# Substitutions in a minibinder against a helix-turn-helix protein

The target is a helix-turn-helix domain-containing protein from Gammaproteobacteria.

Target sequence: MTFNDWVDDVGGIKPAADLLGEKPRSVRSWYHAERAPRQRSAKNIIEKSGYRVDWSGIYQPIETARVKAEAPA

Starting binder: LSAEERFKIAMFKYNLDYYKRKLKEAEAASVDLSDLIEELESKIDEGERLLAELEAAGPDSETREKLFDAIDEVEGEILDVIDAIEEAAAAAQ

Backbone model:
Amino acid sequence: MTFNDWVDDVGGIKPAADLLGEKPRSVRSWYHAERAPRQRSAKNIIEKSGYRVDWSGIYQPIETARVKAEAPA
Amino acid sequence: LSAEERFKIAMFKYNLDYYKRKLKEAEAASVDLSDLIEELESKIDEGERLLAELEAAGPDSETREKLFDAIDEVEGEILDVIDAIEEAAAAAQ
């Protein structure tokens, strides 16, 4: 599953941040693909999701946002 | 390069664009942030140098892993400086 799917599944940005032990602002930045999580945070997401999110699941929302930014509006 | 390594590189490149946008925002701020801006620029330059070294690295996985670890450390430092910039800008409003 993607990171965004996992955040939705656990109830949103605040519950996800609590589960991860991360700042809600950081989770919000990742959820909206403002930036990708750094490697340490990505590993934490993978572990805390019970390995339901993997590296491709972290990358896919970033790639989707990057492609949308390149497409004509 | 493994799929994991390709994802890490792609995500770091995406983040470098984000860090540069934050640098431009700080430079445009009405608050004098000169020291933090210099630090942010220096850390971004280091990140770009590490990326160039990683992309030029040969097949040795130990060398690549050390470079990925260094990249992760510099990203943490960049984010800390960005946090400090945003706190300083907010306090000035």
């Amino acid at each position: 599953m993607t990171f965004n799917d996992w955040v939705d599944d656990v109830g949103g940005i605040k519950p996800a941040a609590d589960l991860l032990g991360e700042k809600p602002r950081s989770v919000r930045s990742w959820y909206h693909a403002e930036r990708a999580p750094r490697q340490r945070s990505a590993k934490n997401i993978i572990e805390k999701s019970g390995y339901r999110v993997d590296w491709s699941g972290i990358y896919q929302p970033i790639e989707t946002a990057r492609v949308k930014a390149e497409a004509p509006a | 390069l493994s799929a994991e390594e390709r994802f890490k590189i792609a995500m770091f490149k995406y983040n470098l664009d984000y860090y540069k946008r934050k640098l431009k925002e700080a430079e445009a701020a009405s608050v004098d942030l000169s020291d933090l801006i210099e630090e942010l620029e220096s850390k971004i330059d280091e990140g770009e140098r590490l990326l160039a070294e990683l992309e030029a690295a040969g097949p040795d996985s130990e060398t690549r892993e050390k470079l990925f670890d260094a990249i992760d450390e510099v990203e943490g430092e960049i984010l800390d400086v960005i946090d400090a910039i945003e706190e300083a800008a907010a306090a000035a409003q």

Every structure and effect on binding described here comes from computation, not experiment.

## Mutant 1: glutamate 4 to valine, methionine 11 to glutamine, glutamate 73 to phenylalanine

In binder helix 1, Glu4 touches the target's Trp55, and Met11 rests against its Ala36, Trp55, Ile58 and Tyr59. Glu73, in helix 3, grazes target Arg38. What does replacing them do?

Result: The modelled interface deteriorates, so the starting design remains the incumbent, the best so far. Val4 and Phe73 make no lasting contact, and Gln11 keeps only Ala36. A polar amide probably suits this hydrophobic patch poorly.

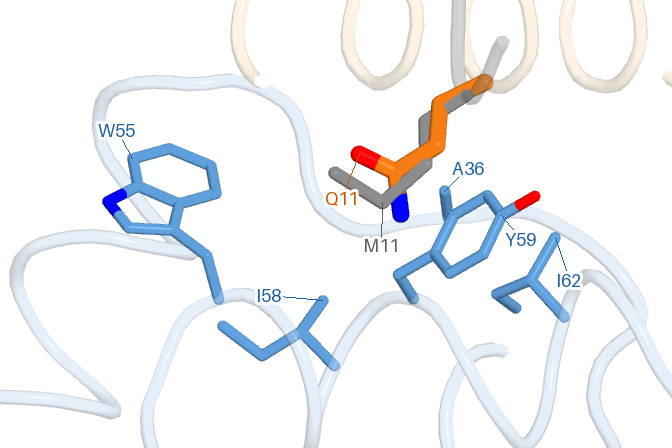
Methionine 11 to glutamine near Ala36, Trp55, Ile58, Tyr59 and Ile62, with the old side chain gray, the new orange and target residues blue. Dashes in these pictures mark polar contacts in a single prediction; a bond that most other predictions lack is treated as absent in the text.

## Mutant 2: alanine 3 to leucine, aspartate 45 to alanine, glutamate 87 to aspartate

These positions, one per binder helix, lack stable target contacts. Do they matter?

Result: Predicted binding is essentially unchanged, and the incumbent stays. The replacements also remain out of contact.

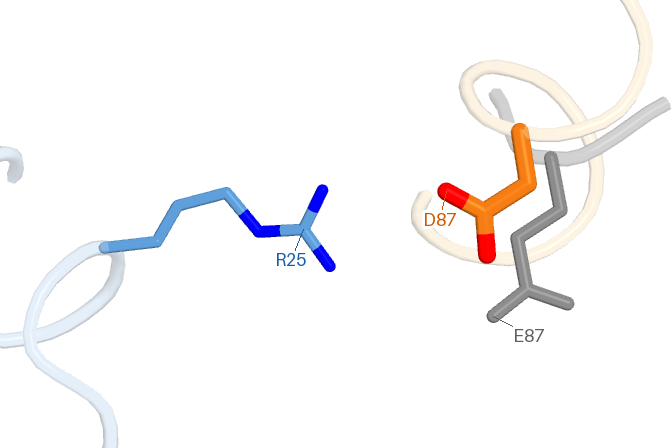
Glutamate 87 to aspartate, with target Arg25.

## Mutant 3: methionine 11 to threonine, asparagine 15 to glutamate, phenylalanine 68 to leucine

Met11 covers the hydrophobic patch, Asn15 hydrogen-bonds to target Ala36's backbone, and Phe68's backbone bonds to target Gln39. How does this mutant fare?

Result: It is computed to be highly unfavorable and has no reliable placement. Threonine may be too short for the patch, but no substitution is tested alone.

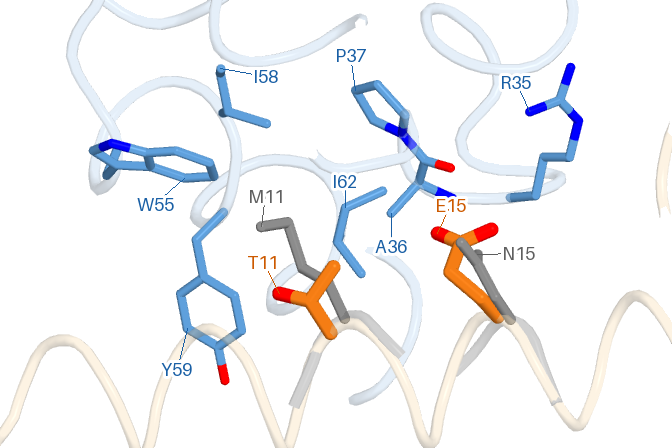
Methionine 11 to threonine and asparagine 15 to glutamate, overlaid on the incumbent's pose near target Ala36, Trp55 and Tyr59.

## Mutant 4: lysine 24 to arginine, alanine 88 to lysine, alanine 89 to isoleucine

Lys24 in helix 1 and both alanines in helix 3 lie off the interface. What follows from changing them?

Result: The modelled interface improves, making this the incumbent. No replacement engages the target, so contacts leave the gain unexplained.

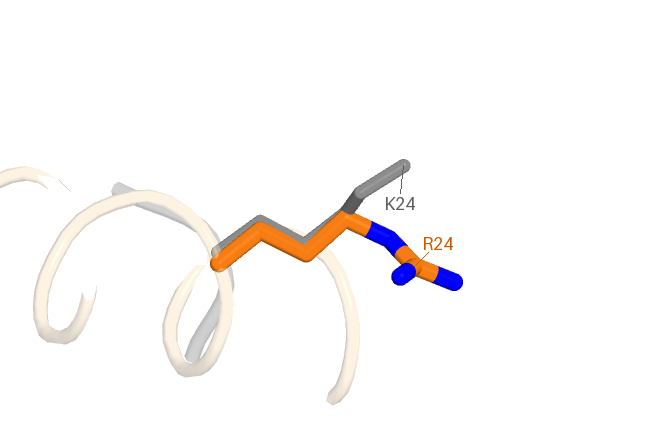
Lysine 24 to arginine, with no target residue close enough to draw.

## Mutant 5: tyrosine 14 to asparagine, asparagine 15 to isoleucine, leucine 79 to glutamate

Tyr14 hydrogen-bonds to the target's Ala33 backbone and contacts its Arg35, Ile62 and Arg66. Asn15 bonds to target Ala36, and Leu79 touches target Arg35. What is the effect?

Result: The mutant is predicted to bind much more weakly. Asn14 takes over the Ala36 bond, which isoleucine's side chain cannot form, but loses Ala33, Arg35 and Arg66. Glu79's new salt bridge with target Arg38 apparently cannot compensate.

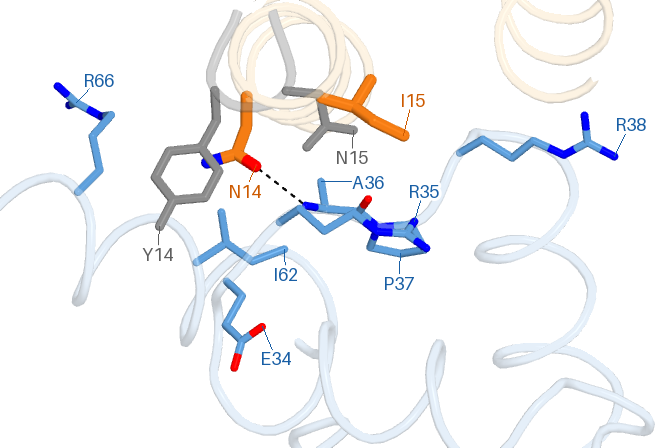
Tyrosine 14 to asparagine and asparagine 15 to isoleucine, near target Arg35, Ala36, Arg38 and Ile62.

## Mutant 6: methionine 11 to valine, phenylalanine 68 to tyrosine, isoleucine 71 to asparagine, glycine 76 to alanine

Met11 spans the patch, here including target Ile62. Phe68 holds target Gln39, while Ile71 and Gly76 skim the target's Gln39 and Arg38, respectively. How does the interface respond?

Result: In the model, it deteriorates sharply. Ala76 meets Arg38, but Tyr68 and Asn71 disengage, and Val11 reaches only target Tyr59. Position 11 probably needs length as well as hydrophobicity.

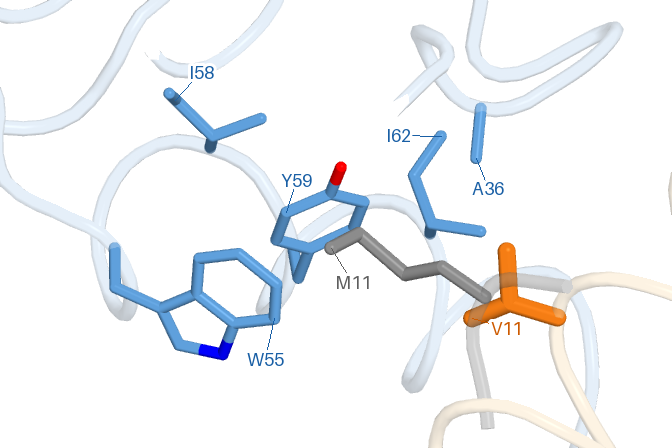
Methionine 11 to valine, facing target Ala36, Trp55, Ile58, Tyr59 and Ile62.

## Mutant 7: arginine 21 to lysine, aspartate 72 to glutamate, glutamate 75 to tyrosine

Asp72 forms a salt bridge with target Arg38 and hydrogen-bonds to the target's Gln39 and Arg40 backbone. Glu75 touches Arg38, and Arg21 brushes target Glu34. What happens?

Result: The substitutions are predicted to impair binding severely. Glu72 retains only Gln39, while Lys21 and Tyr75 lose contact. Glutamate keeps the charge, but its extra carbon likely misplaces the carboxylate.

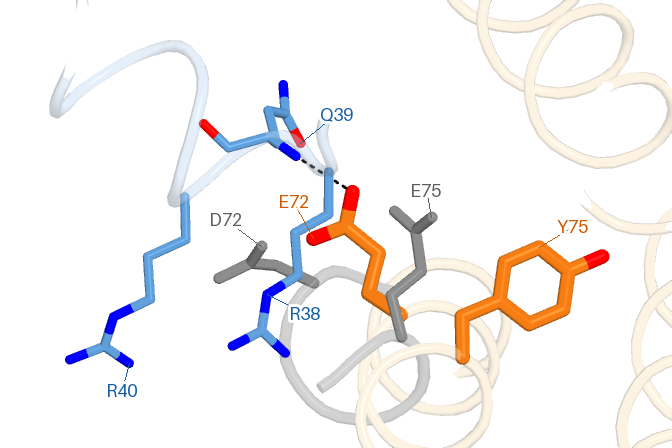
Aspartate 72 to glutamate and glutamate 75 to tyrosine, beside target Arg38, Gln39 and Arg40.

## Mutant 8: glutamate 4 to aspartate, tyrosine 14 to glutamate, glutamate 75 to arginine

Glu4 meets target Trp55, Tyr14 links the target's Ala33 loop to its Ile62 helix, and Glu75 adjoins target Arg38. What do these replacements bring?

Result: They are computed to be strongly unfavorable, leaving the binder's position uncertain. Losing the ring at 14 may contribute, as may repulsion between Arg75 and Arg38.

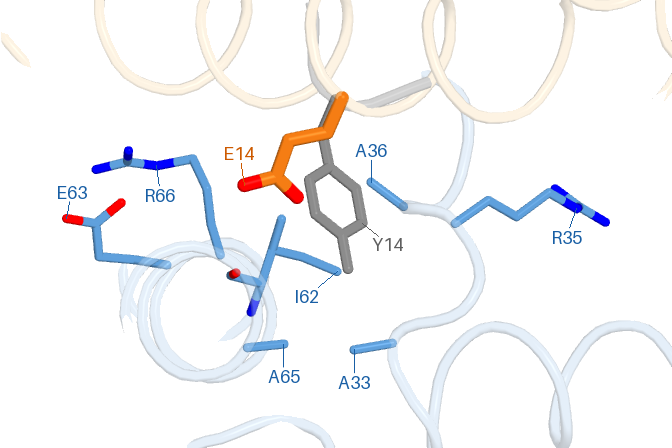
Tyrosine 14 to glutamate, overlaid on the incumbent's pose near target Ala33, Arg35, Ile62 and Arg66.

## Mutant 9: alanine 28 to lysine, leucine 50 to arginine, threonine 63 to asparagine, glutamate 75 to alanine

Of these binder residues, only Glu75 contacts the target, at Arg38. Does the prediction move?

Result: The modelled interface holds about level, and the incumbent stays. Ala75 only grazes Arg38, while binder Asp72 leans against it, suggesting Glu75 is dispensable.

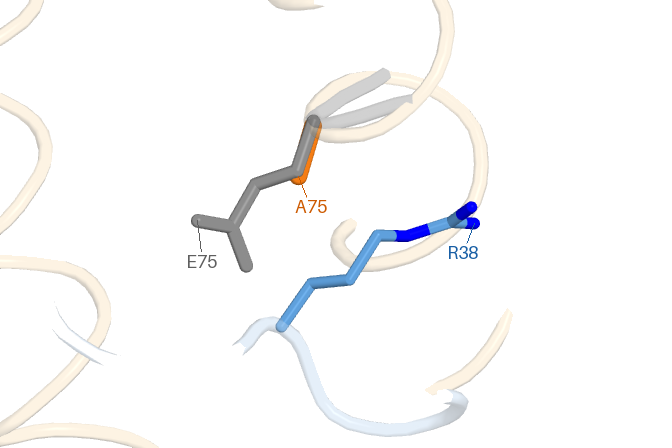
Glutamate 75 to alanine, beside target Arg38.

## Mutant 10: asparagine 15 to isoleucine, aspartate 72 to tyrosine, glycine 76 to serine, glutamate 86 to glutamine

Asn15 and Asp72 bond to the target's loop around Ala36 and Arg38, which Gly76 skims. Glu86 pairs with target Arg25. How does this combination do?

Result: Much weaker binding is predicted. The binder shifts, with Tyr72 and Ser76 hydrogen-bonding to target Trp30 and Arg35, respectively. These bonds seemingly cannot replace the backbone bonds lost at 15 and 72 and the salt bridges lost at 72 and 86.

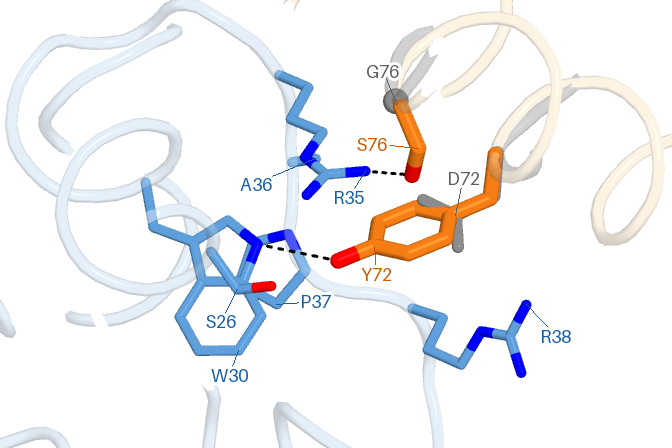
Aspartate 72 to tyrosine and glycine 76 to serine near target Trp30, Arg35 and Arg38, with the old binder overlaid on the new pose.

## Mutant 11: glutamate 4 to glutamine, lysine 8 to tyrosine, phenylalanine 68 to tyrosine, glutamate 86 to aspartate

Glu4 and Lys8 touch target Trp55, Lys8 and Phe68 touch target Gln39, and Glu86 pairs with target Arg25. What changes?

Result: The set is computed to be unfavorable. Gln4 and Asp86 preserve their contacts, but Tyr8 loses Trp55 and Tyr68 loses the Gln39 bond, making these two the likelier causes.

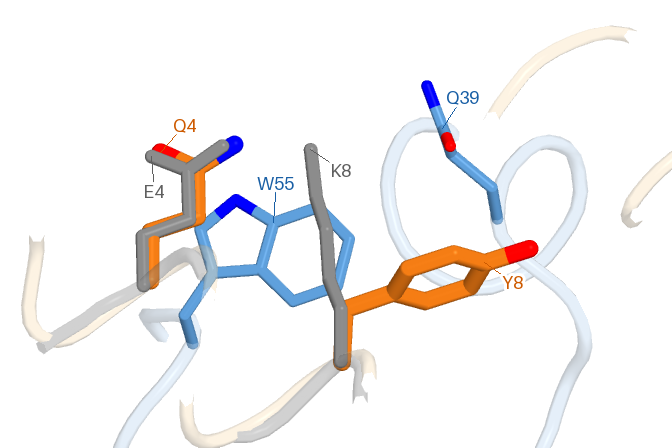
Lysine 8 to tyrosine and glutamate 4 to glutamine, near target Gln39 and Trp55.

## Mutant 12: glutamate 27 to lysine, serine 34 to threonine, phenylalanine 68 to leucine, isoleucine 78 to alanine

Only Phe68 engages the target, through packing and a backbone bond with Gln39. What is the outcome?

Result: This mutant is predicted to bind more tightly and becomes the incumbent. Leu68 keeps the backbone bond, and binder Arg21 gains a bond to target Glu34's backbone. The ring at 68 appears unnecessary, though no single substitution can take the credit.

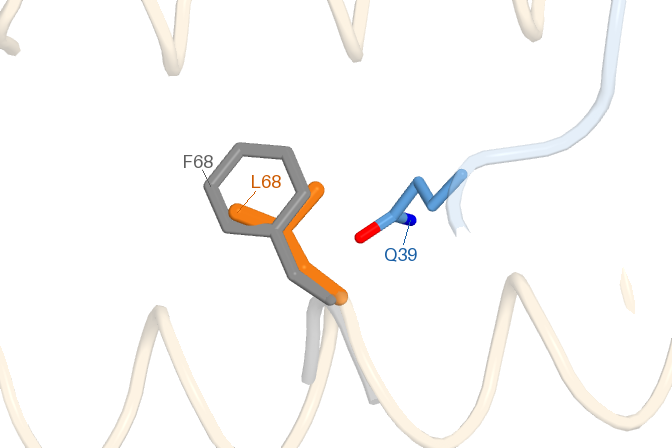
Phenylalanine 68 to leucine, beside target Gln39.

## Mutant 13: tyrosine 14 to methionine, asparagine 15 to serine, alanine 78 to isoleucine

Tyr14 and Asn15 bond to the target backbone at Ala33 and Ala36, while Ala78 makes no contact. How does this mutant compare?

Result: The modelled interface deteriorates markedly. Ser15 keeps the Ala36 bond, but Met14 abandons Ala33 and Arg35 and lies along the target's helix from Tyr59 to Arg66. Hydrophobic bulk alone seems insufficient at 14.

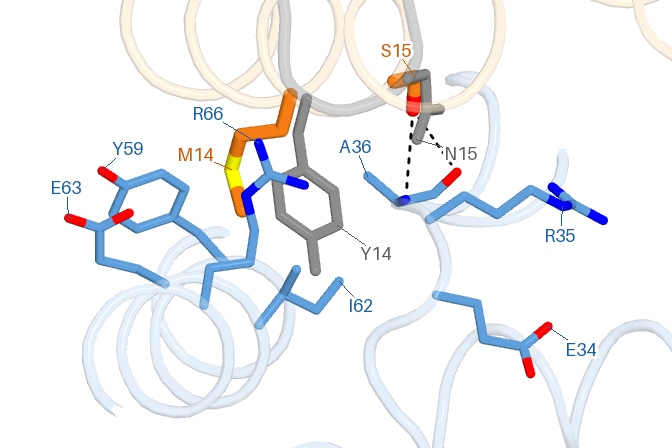
Tyrosine 14 to methionine and asparagine 15 to serine, near target Arg35, Ala36, Ile62 and Arg66.

## Mutant 14: leucine 1 to methionine, threonine 63 to leucine, leucine 79 to valine

Leu1, at the binder's tip, and Thr63 have no steady partners. Leu79 rests on target Arg35. What do the substitutions do?

Result: They are predicted to improve binding and pass into the new incumbent. Val79 keeps Arg35. Elsewhere, Glu4 hydrogen-bonds to target Trp55, Met11 reaches target Ile62 and Glu73 pairs with target Arg38, although the Arg21 bond and Glu75 contact fade. A subtle reseating may be responsible.

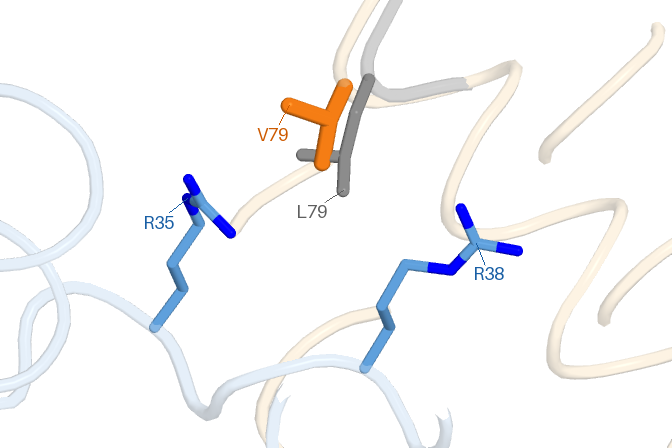
Leucine 79 to valine, near target Arg35 and Arg38.

## Mutant 15: alanine 10 to valine, leucine 68 to isoleucine, glutamate 73 to serine

Ala10 touches target Tyr59, Leu68 bonds to target Gln39, and Glu73 pairs with target Arg38. What does exchanging them do?

Result: The change is computed to be roughly neutral, so the incumbent stands. Val10 keeps Tyr59, while the bonds at 68 and 73 disappear. New hydrogen bonds from binder Lys8 and Asp69 to Gln39 may compensate.

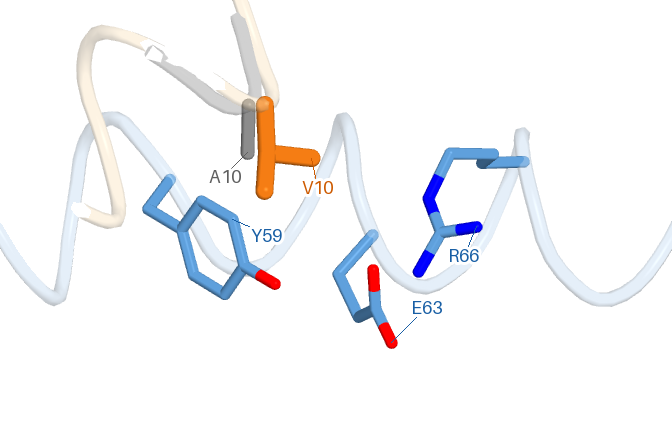
Alanine 10 to valine, near target Tyr59, Glu63 and Arg66.

## Mutant 16: methionine 11 to glutamine, aspartate 72 to glutamate, valine 79 to tyrosine

Met11 fills the patch around target Trp55, Asp72 grips the target from Arg38 to Arg40, and Val79 touches target Arg35. How does the complex respond?

Result: The mutant is predicted to bind far more weakly, and no trustworthy arrangement emerges. Gln11 and Glu72 each featured in earlier setbacks, so both contact regions are plausibly disrupted.

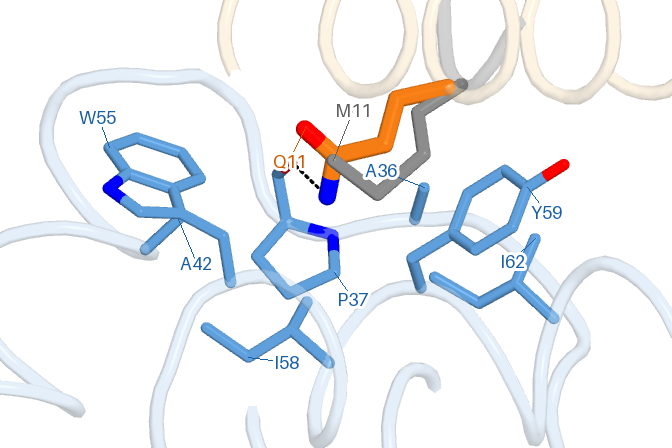
Methionine 11 to glutamine, near target Ala36, Trp55, Ile58, Tyr59 and Ile62.

## Mutant 17: glutamate 4 to isoleucine, phenylalanine 7 to arginine, alanine 10 to valine, isoleucine 71 to arginine

Glu4 bonds to target Trp55, and Phe7 lies across the target's Trp55, Ser56 and Tyr59. Ala10 touches Tyr59, and Ile71 brushes target Gln39. What follows?

Result: A large deterioration appears in the modelled interface. Arg71 bonds to Gln39 and Val10 meets target Arg66, but positions 4, 7, 8 and 11 all lose Trp55. Charged arginine probably covers this aromatic surface less well than phenylalanine.

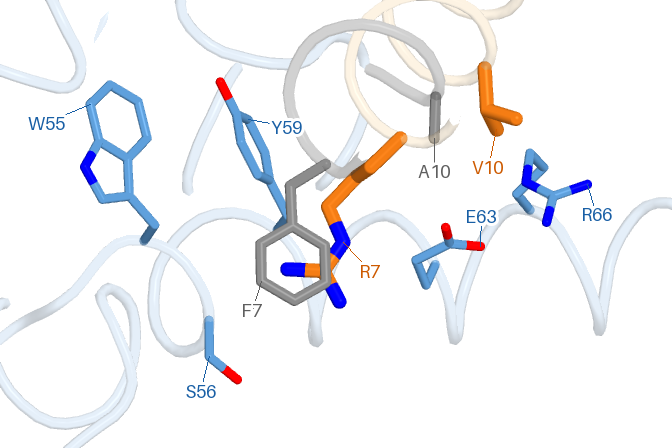
Phenylalanine 7 to arginine and alanine 10 to valine, near target Trp55, Ser56, Tyr59 and Arg66.

## Mutant 18: tyrosine 14 to lysine, arginine 21 to threonine, glutamate 73 to valine

Tyr14 spans the target's Ala33, Arg35, Ile62 and Arg66. Arg21 grazes target Glu34, and Glu73 pairs with target Arg38. What is the effect?

Result: The substitutions are predicted to impair binding. Thr21 disengages and Val73 loses the salt bridge. Lys14 keeps the Ala33 bond and Ile62, perhaps limiting the damage, but lacks the ring's contacts with Arg35 and Arg66.

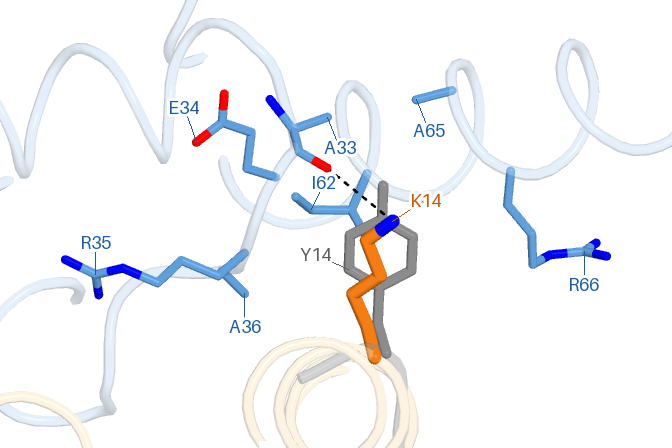
Tyrosine 14 to lysine, near target Ala33, Arg35, Ile62 and Arg66.

## The final design

The best design is mutant 14, which also carries the substitutions of mutants 4 and 12. It is predicted to bind much more tightly than the starting binder, with a confidently modelled interface.

Final binder: MSAEERFKIAMFKYNLDYYKRKLREAKAASVDLTDLIEELESKIDEGERLLAELEAAGPDSELREKLLDAIDEVEGEAVDVIDAIEEKIAAAQ

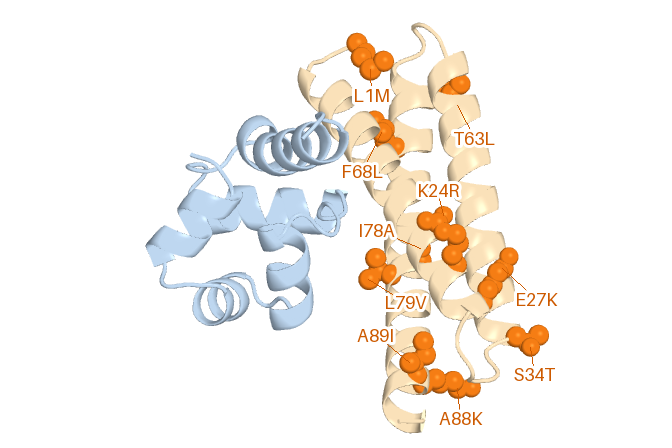
The final complex, with the target pale blue, the binder pale orange and side chains that differ from the start as orange spheres.

## What this target wants

In binder helix 1, the predictions favor aromatic Phe7 and long, hydrophobic Met11 against the target's Trp55 and Tyr59 patch, flanked by Glu4 and Lys8. Position 14 suits tyrosine, which combines broad packing with a bond to target Ala33. Position 15 suits a small hydrogen-bond donor facing target Ala36.

In helix 3, they favor short, acidic Asp72 against the target's Arg38 to Arg40, and retain Asp83 beside its Lys23 and Arg25. Modest hydrophobic side chains suffice at 68 and 79, while 73 and 75 tolerate small residues.

They disfavor short or polar residues at 11, arginine at 7, loss of tyrosine at 14, isoleucine at 15, larger residues at 72 and tyrosine at 68. Because substitutions always come in groups, each preference remains an inference.